The target is FJR47_04130, a UPF0235 family protein from Sulfurimonas. The site spans several strands, neighbouring loops and a helix near the N-terminus.

Target sequence: MKARDLECIFYEWDRDVLVLNILGTPAAKRDVIGKVRGNQLKVSVKAQPEGGRATDYMVSFLAKEFGVSASNIEVVYGRESIHKQLRIKAPKKLPKVIEYK

The binder is a nanobody, starting as: QVQLQESGGGLVQAGDSLRLSCAASGRINSNYDMGWFRQAPGKEREFVAASGGSNIVRDSVKGRFTISRNNAKNTVYLQMNSLKPEDTAVYYCVAAPKGYIYLAARSSKNYYWGQGTQVTVSS

Here is the predicted structure of the unmutated complex.
């Protein structure tokens, strides 16, 4: 399988919804969208990893970065894990590693 | 080239269990991960579970659904316990190259899809 055929390994478009696999880093020094690692995009947030609160914080951070309200982001799995999948409806902004559909 | 055949669907009552099976045949090998999506009436197809390097289930079914795989038979299983009416859907088996199953996007061209098996949970 060629690398070009694998280019969407950490994200995929489902019509206007961005499906995004995340490797979360809570309790970080900064809120930042990091680099791709394997099939996940690294995302760091300052919030502590407590009972899904870091995930809620991350959703609010990503809502701003993708230009959507937090209600347009669904956590598919991993609310209490560093390995997460999100569905982001109709993002208005994208980090450079993600191509518009 | 790749054929996926689901079985085990049916009509059950809330609280019941069902076990879905999906056997893969054709040009599939150990470099493929397998999983399950579902589509309820009037809704988009959604990720349910994947068996690959690790097993992952959708948060909304965690603790009720368990995925397992028999690599020798290229067969994946979905054990569904404590079924609820909201679990009513067509359940699709999916196979994808190793690493891709976790994206779970229904429009990905890297996936092979089964025909689906209906699960109906009455109250």
């Amino acid at each position: 399988m060629k690398a070009r055929d694998l280019e969407c390994i950490f994200y995929e478009w489902d019509r206007d919804v961005l499906v995004l696999n995340i490797l979360g880093t809570p309790a970080a020094k900064r809120d930042v969208i990091g680099k791709v690692r394997g099939n996940q995009l690294k995302v760091s947030v300052k919030a502590q990893p407590e009972g899904g609160r870091a995930t809620d914080y991350m959703v609010s951070f990503l809502a701003k970065e993708f230009g959507v309200s937090a209600s347009n982001i669904e956590v598919v799995y991993g609310r209490e894990s560093i390995h997460k999948q999100l569905r982001i409806k109709a993002p208005k902004k994208l980090p450079k590693v993600i191509e518009y559909k | 080239q790749v054929q996926l055949q689901e079985s085990g669907g049916g009509l059950v009552q809330a609280g019941d269990s069902l076990r879905l099976s999906c056997a893969a045949s054709g040009r599939i090998n150990s470099n493929y991960d397998m999983g399950w999506f579902r589509q309820a009436p009037g809704k988009e197809r959604e990720f349910v579970a994947a068996s690959g390097g690790s097993n992952i289930v959708r948060d909304s079914v965690k603790g009720r659904f368990t995925i397992s795989r028999n690599n020798a038979k290229n067969t994946v299983y979905l054990q569904m316990n404590s079924l609820k009416p909201e679990d009513t859907a067509v359940y699709y088996c999916v196979a994808a190259p190793k690493g891709y199953i976790y994206l779970a996007a229904r429009s990905s061209k890297n996936y092979y899809w089964g025909q689906g098996t209906q699960v109906t949970v009455s109250s």

Numbering runs sequentially along each chain, without an antibody scheme. Every structure and binding effect here is computed rather than measured.

Each variant is built on the best design so far, called the reference, and compared with it. Substituted residues always belong to the nanobody.

## Variant 1

In CDR2, R58 forms a salt bridge with target E74 and lies against V76, while V57 grazes target Y77. CDR3's N110 brushes target D5. Would you expect V57->P + R58->L + N110->S to destabilise the complex?

Prediction: Yes, probably severely. No reliable pose emerges, and the reference stays. Leucine cannot pair with E74 and proline restricts the backbone, so either could be responsible.

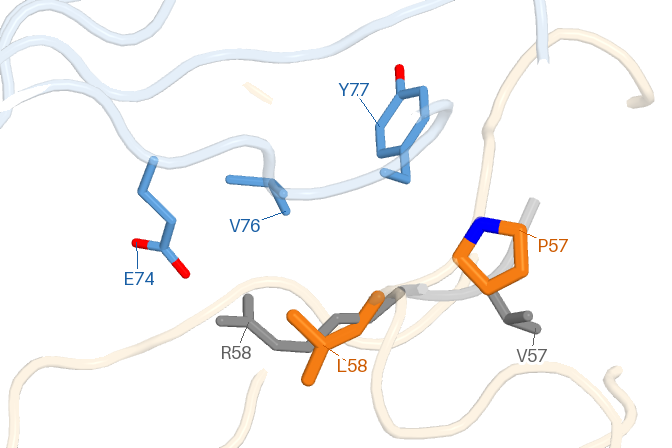
R58->L and V57->P overlaid on the earlier pose near E74, V76 and Y77, with old side chains gray, new ones orange and target residues blue. Dashes in these pictures mark polar contacts in a single prediction; some don't hold up in repeat predictions, and the text doesn't count them.

## Variant 2

R58 pairs with target E74. In CDR3, the G99 backbone hydrogen-bonds to target N39, and Y100 rests on target L6 and I9 while bonding to the D5 and L6 backbone. How would you characterise the effect of R58->Y + G99->H + Y100->L?

Prediction: Strongly unfavourable. The nanobody cannot be placed with confidence. Removing the R58 charge while disturbing CDR3 may weaken separate footholds at once.

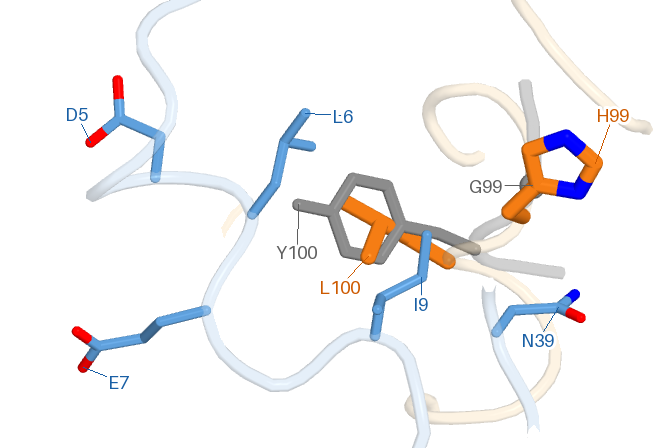
Y100->L and G99->H overlaid on the earlier pose near target D5, L6, I9 and N39.

## Variant 3

G99 bonds to target N39, and CDR3's L103 sits against target I9 and Y11. Quick check on G99->N + L103->R: gain, loss or wash?

Prediction: A wash, so the reference stays. N99 finds no lasting partner and Y100 loses its packing on I9. R103 keeps I9 and adds a salt bridge with target E12, which may offset the losses.

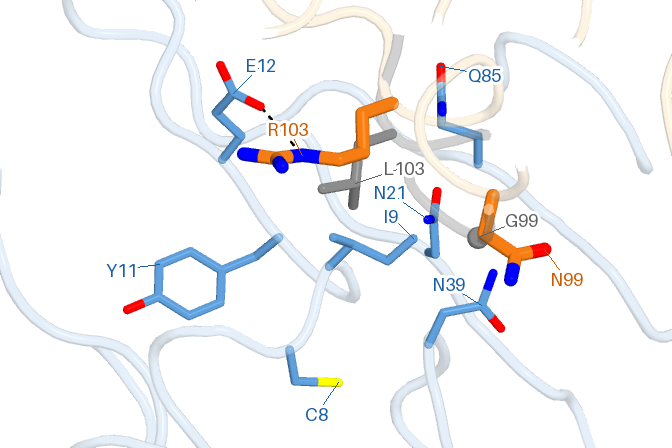
L103->R and G99->N beside target I9, Y11, E12 and N39.

## Variant 4

CDR2's D59 shares a backbone hydrogen bond with target V76, rests on Y77 and bonds to the G78 and R79 backbone. Y100 covers target L6 and I9, while CDR3's S108 has no regular partner. Does D59->F + Y100->M + S108->Y enhance binding?

Prediction: No, it greatly reduces binding, leaving no dependable pose. Aspartate suits exposed backbone NH groups in a loop. Phenylalanine cannot accept those hydrogen bonds, a plausible but unisolated cause.

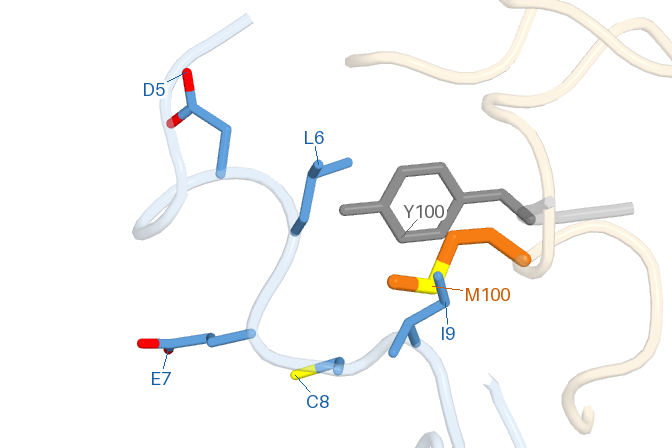
Y100->M overlaid on the earlier pose near target D5, L6 and I9.

## Variant 5

In CDR3, P97 skims target M1 and G99 bonds to target N39. Should you prioritise P97->R + G99->V when choosing binders to make?

Prediction: Yes, binding rises, and this becomes the reference. R97 has no persistent contact and V99 only brushes target L6, but nanobody Y111 gains a hydrogen bond to target E12. The substituted residues' contacts explain little; the loop may simply sit better.

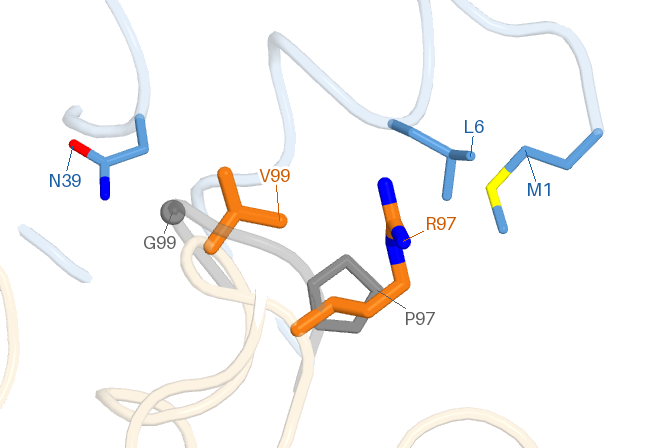
G99->V and P97->R near target M1, L6 and N39.

## Variant 6

V99 lightly touches target L6, while CDR2's G53 and CDR3's N110 hold no steady contacts. Is G53->R + V99->G + N110->D likely to destabilise the complex?

Prediction: Yes, it is likely less stable, and the reference stands. R53 and D110 find no partners, and G99 grazes target N39. Nanobody A105 settles against target E12, but Y111 loses its bond there. Glycine may loosen the loop, although the other substitutions could contribute.

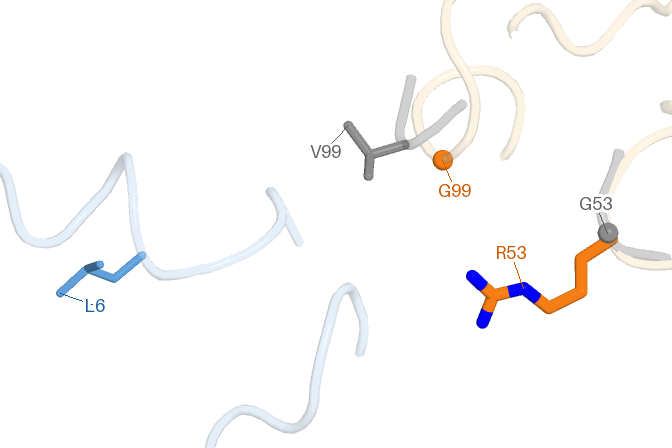
V99->G and G53->R, shown with target L6.

## Variant 7

L103 now leans on target Y11 and E12, and nearby S107 skims E12. CDR1's N29 makes no lasting contact. What effect does N29->D + L103->S + S107->L have on binding?

Prediction: Unfavourable, binding suffers. The pose shifts, D29 and L107 lack partners, and Y111 releases E12. S103 bonds to the target I9 backbone, but serine is probably too small to replace leucine's packing.

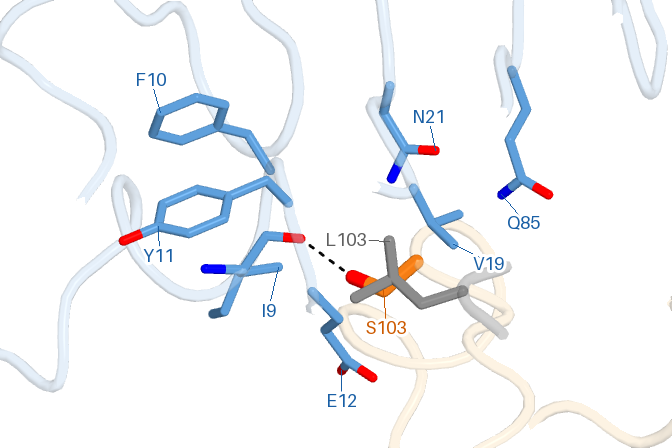
L103->S beside target I9, Y11 and E12.

## Variant 8

R58 pairs with target E74, and Y100 covers target L6 and I9. CDR3's R106 lies along target D14 and R15, forming a salt bridge with D14. Is R58->T + Y100->S + R106->K a gain, a loss or a wash?

Prediction: A large loss, with no trustworthy pose. Lysine preserves the charge at 106, whereas threonine and serine give up charge and bulk respectively, making them likelier culprits.

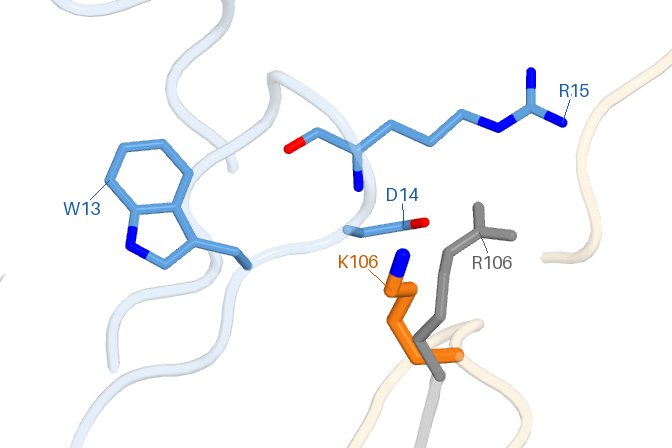
R106->K overlaid on the earlier pose near target W13, D14 and R15.

## Variant 9

In CDR3, the Y102 backbone bonds to target Q85 and A105 brushes target E12. CDR1's N31 has no regular partner. Does the N31->D + Y102->F + A105->G variant bind better?

Prediction: Yes, it enhances binding, and all three substitutions carry forward. F102 keeps the Q85 bond, which needs no hydroxyl, while D31 and G105 make no steady contacts. L103 gains packing on target V19 and N21, though framework E44 loses its salt bridge with target R15. Glycine's flexibility may help seat the leucine.

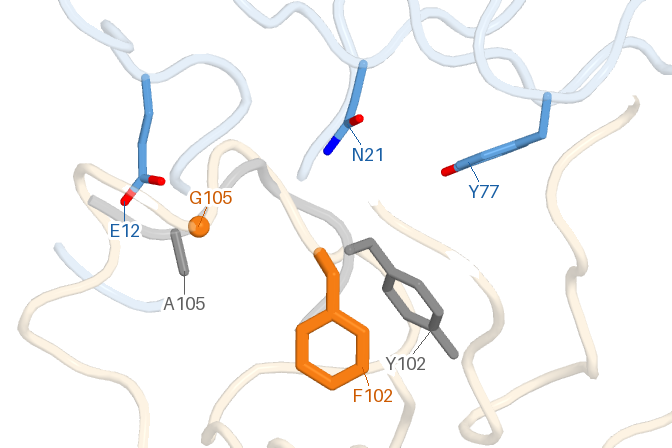
Y102->F and A105->G near target E12, N21 and Y77.

## Variant 10

In this reference, R97 forms a salt bridge with target E7. L103 nestles among target F10, Y11, E12, V19 and N21, and its neighbour A104 rests on target D14 and V19. Does R97->N + L103->H + A104->T deserve priority?

Prediction: No, binding falls sharply. The pose moves, N97 loses E7 and T104 only grazes target D14 and R87. H103 bonds to E12 but packs only there and on V19. New contacts from nanobody V99 and I101 apparently cannot replace the lost charge pair and leucine's fit.

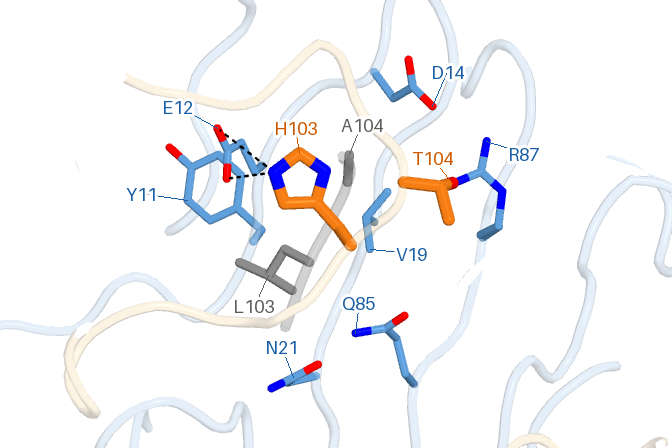
L103->H and A104->T near target Y11, E12, D14, V19 and R87.

## Variant 11

R97 pairs with target E7, CDR3's I101 lies against target N39 and Q40, and L103 occupies the patch around target V19. Would R97->F + I101->L + L103->Y destabilise the complex?

Prediction: Yes, probably by a wide margin. F97 has no partner, and L101 and Y103 make only glancing contacts. F102 gains target I9 but loses its Q85 bond, and A104 lifts off. Tyrosine may be too bulky for leucine's place, and the E7 pairing is also gone.

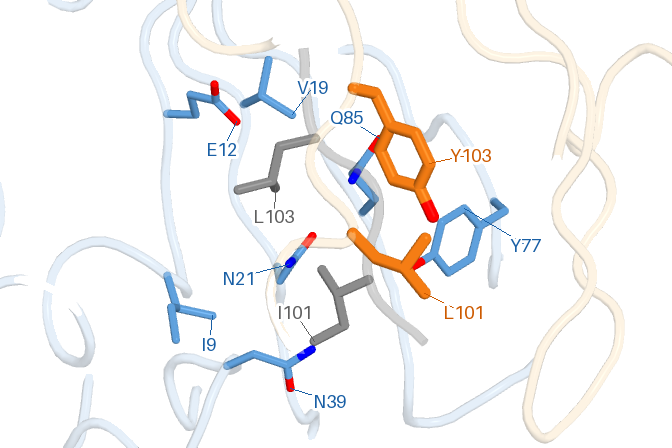
L103->Y and I101->L near target E12, V19, N21, N39 and Q85.

## Variant 12

CDR2's I56 rests on target Y77, which Y100 now just grazes. I101 lies against target N39 and Q40. How would you characterise I56->T + Y100->A + I101->F?

Prediction: Favourable, binding improves, and this becomes the reference. T56 keeps Y77, A100 sits on target I9, and F101 makes only light contacts. V99 now packs on target E7 and C8 and shares a backbone hydrogen bond with I9, though R106 loses its packing on D14. A smaller residue at 100 may let the backbones approach, but no substitution is tested alone.

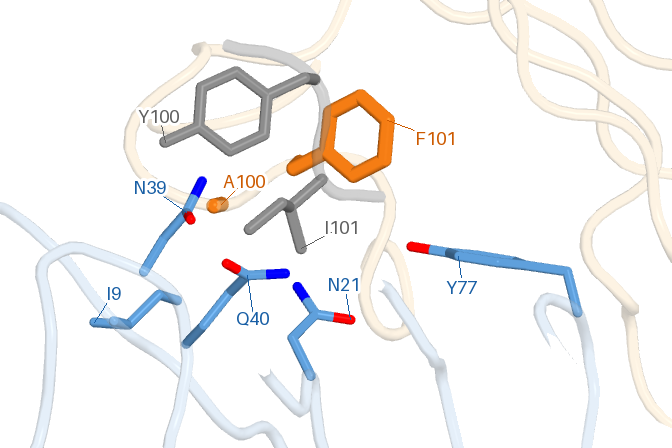
I101->F and Y100->A near target I9, N21, N39, Q40 and Y77.

## Variant 13

R58 still pairs with target E74 and covers V76. R106 pairs with target D14 and leans on E12. Gain, loss or wash for R58->H + R106->K?

Prediction: A heavy loss, with no convincing placement. Histidine is shorter than arginine and mostly neutral, so it probably cannot sustain the E74 bridge. Lysine lacks arginine's flat, multiply bonding tip, which may also matter.

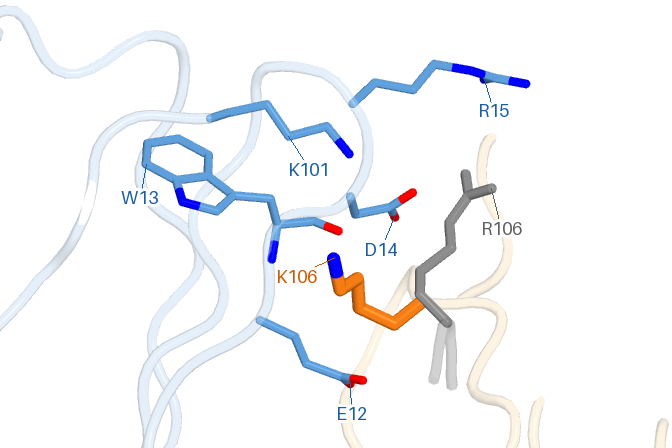
R106->K overlaid on the earlier pose near target E12, D14 and R15.

## Variant 14

V57 skims target Y77. L103 now packs along target I9 to E12 and V19 to N21, and the S107 backbone bonds to E12. Does V57->L + L103->P + S107->M enhance binding?

Prediction: No, binding is much reduced. L57 still skims Y77, while P103 and M107 barely reach the target. R97 and V99 lose target E7, and K98 loses its backbone bond to target N39. Proline's short, rigid ring probably both vacates the patch and distorts the loop.

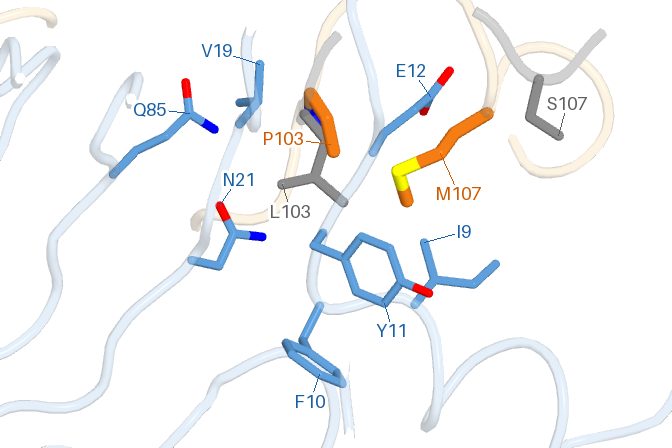
L103->P and S107->M near target Y11, E12, V19, N21 and Q85.

## Variant 15

R58 and R106 form salt bridges with target E74 and D14 respectively, and the G105 backbone bonds to target E12. Should R58->F + G105->A + R106->A be prioritised?

Prediction: No, binding drops steeply and the pose becomes uncertain. Neither replacement for arginine can pair with an acid, which is the likeliest reason. Alanine at 105 may also restrict the loop.

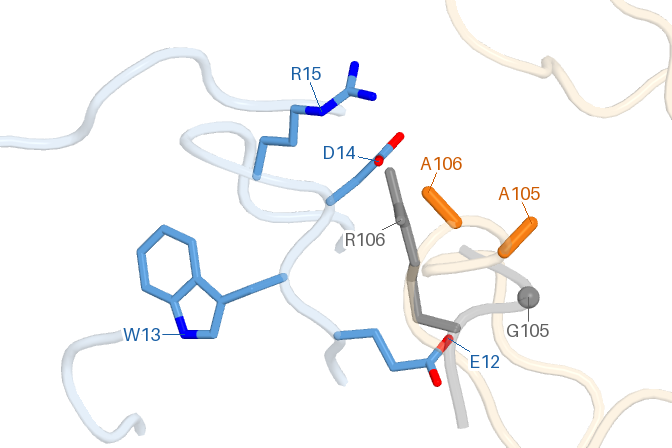
R106->A and G105->A overlaid on the earlier pose near target E12, D14 and R15.

## Variant 16

The S107 backbone bonds to target E12, while CDR3's Y111 both bonds to it and packs against it. Would you expect S107->G + Y111->K to destabilise the complex?

Prediction: Yes, likely a great deal. Neither new residue holds the target, despite lysine's complementary charge, and the loop's contacts with target E7 and N39 disappear too. The bonds around E12 may brace CDR3 as a whole.

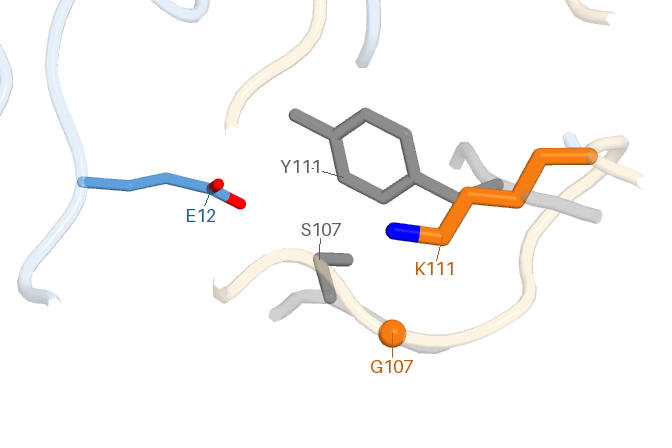
Y111->K and S107->G beside target E12.

## What the target wants

The best design is variant 12, which includes the substitutions of variants 5 and 9. It is predicted to bind far better than the start, with a confidently modelled interface.

Final sequence: QVQLQESGGGLVQAGDSLRLSCAASGRINSDYDMGWFRQAPGKEREFVAASGGSNTVRDSVKGRFTISRNNAKNTVYLQMNSLKPEDTAVYYCVAARKVAFFLAGRSSKNYYWGQGTQVTVSS

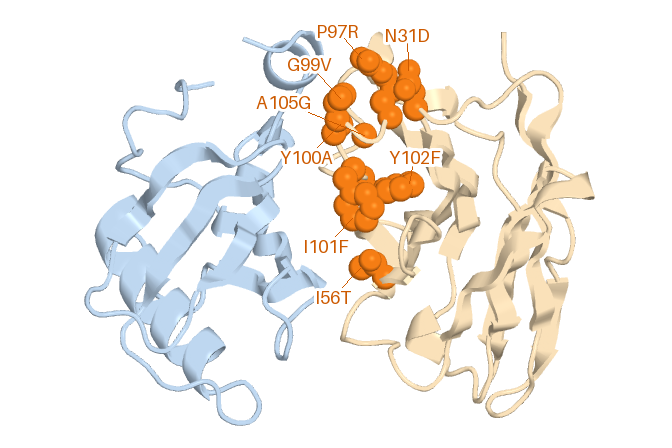
The final complex, with the target pale blue, the nanobody pale orange and side chains changed from the start as orange spheres.

The predictions favour keeping CDR2's R58 against target E74 and V76, and D59 against the target backbone at V76, G78 and R79. Every variant altering either loses its pose, although other substitutions are always present. Framework F47 and CDR2's T56 add packing on target Y77.

In CDR3, they favour leucine at 103 for the patch around target Y11 and V19. Arginine is tolerated in an early variant, but designs with serine, histidine, tyrosine or proline all fare worse. Compact V99 and A100 suit the stretch from target E7 to I9, and the backbones of K98 and F102 reach target N39 and Q85.

The target's acids appear to want different partners: arginines at 97 and 106 for E7 and D14, and for E12 the Y111 side chain plus the backbones of A104, G105 and S107. The predictions argue against removing these salt bridges, crowding or shrinking position 103, or trading the hydrogen bonds around E12 for a positive charge at 111.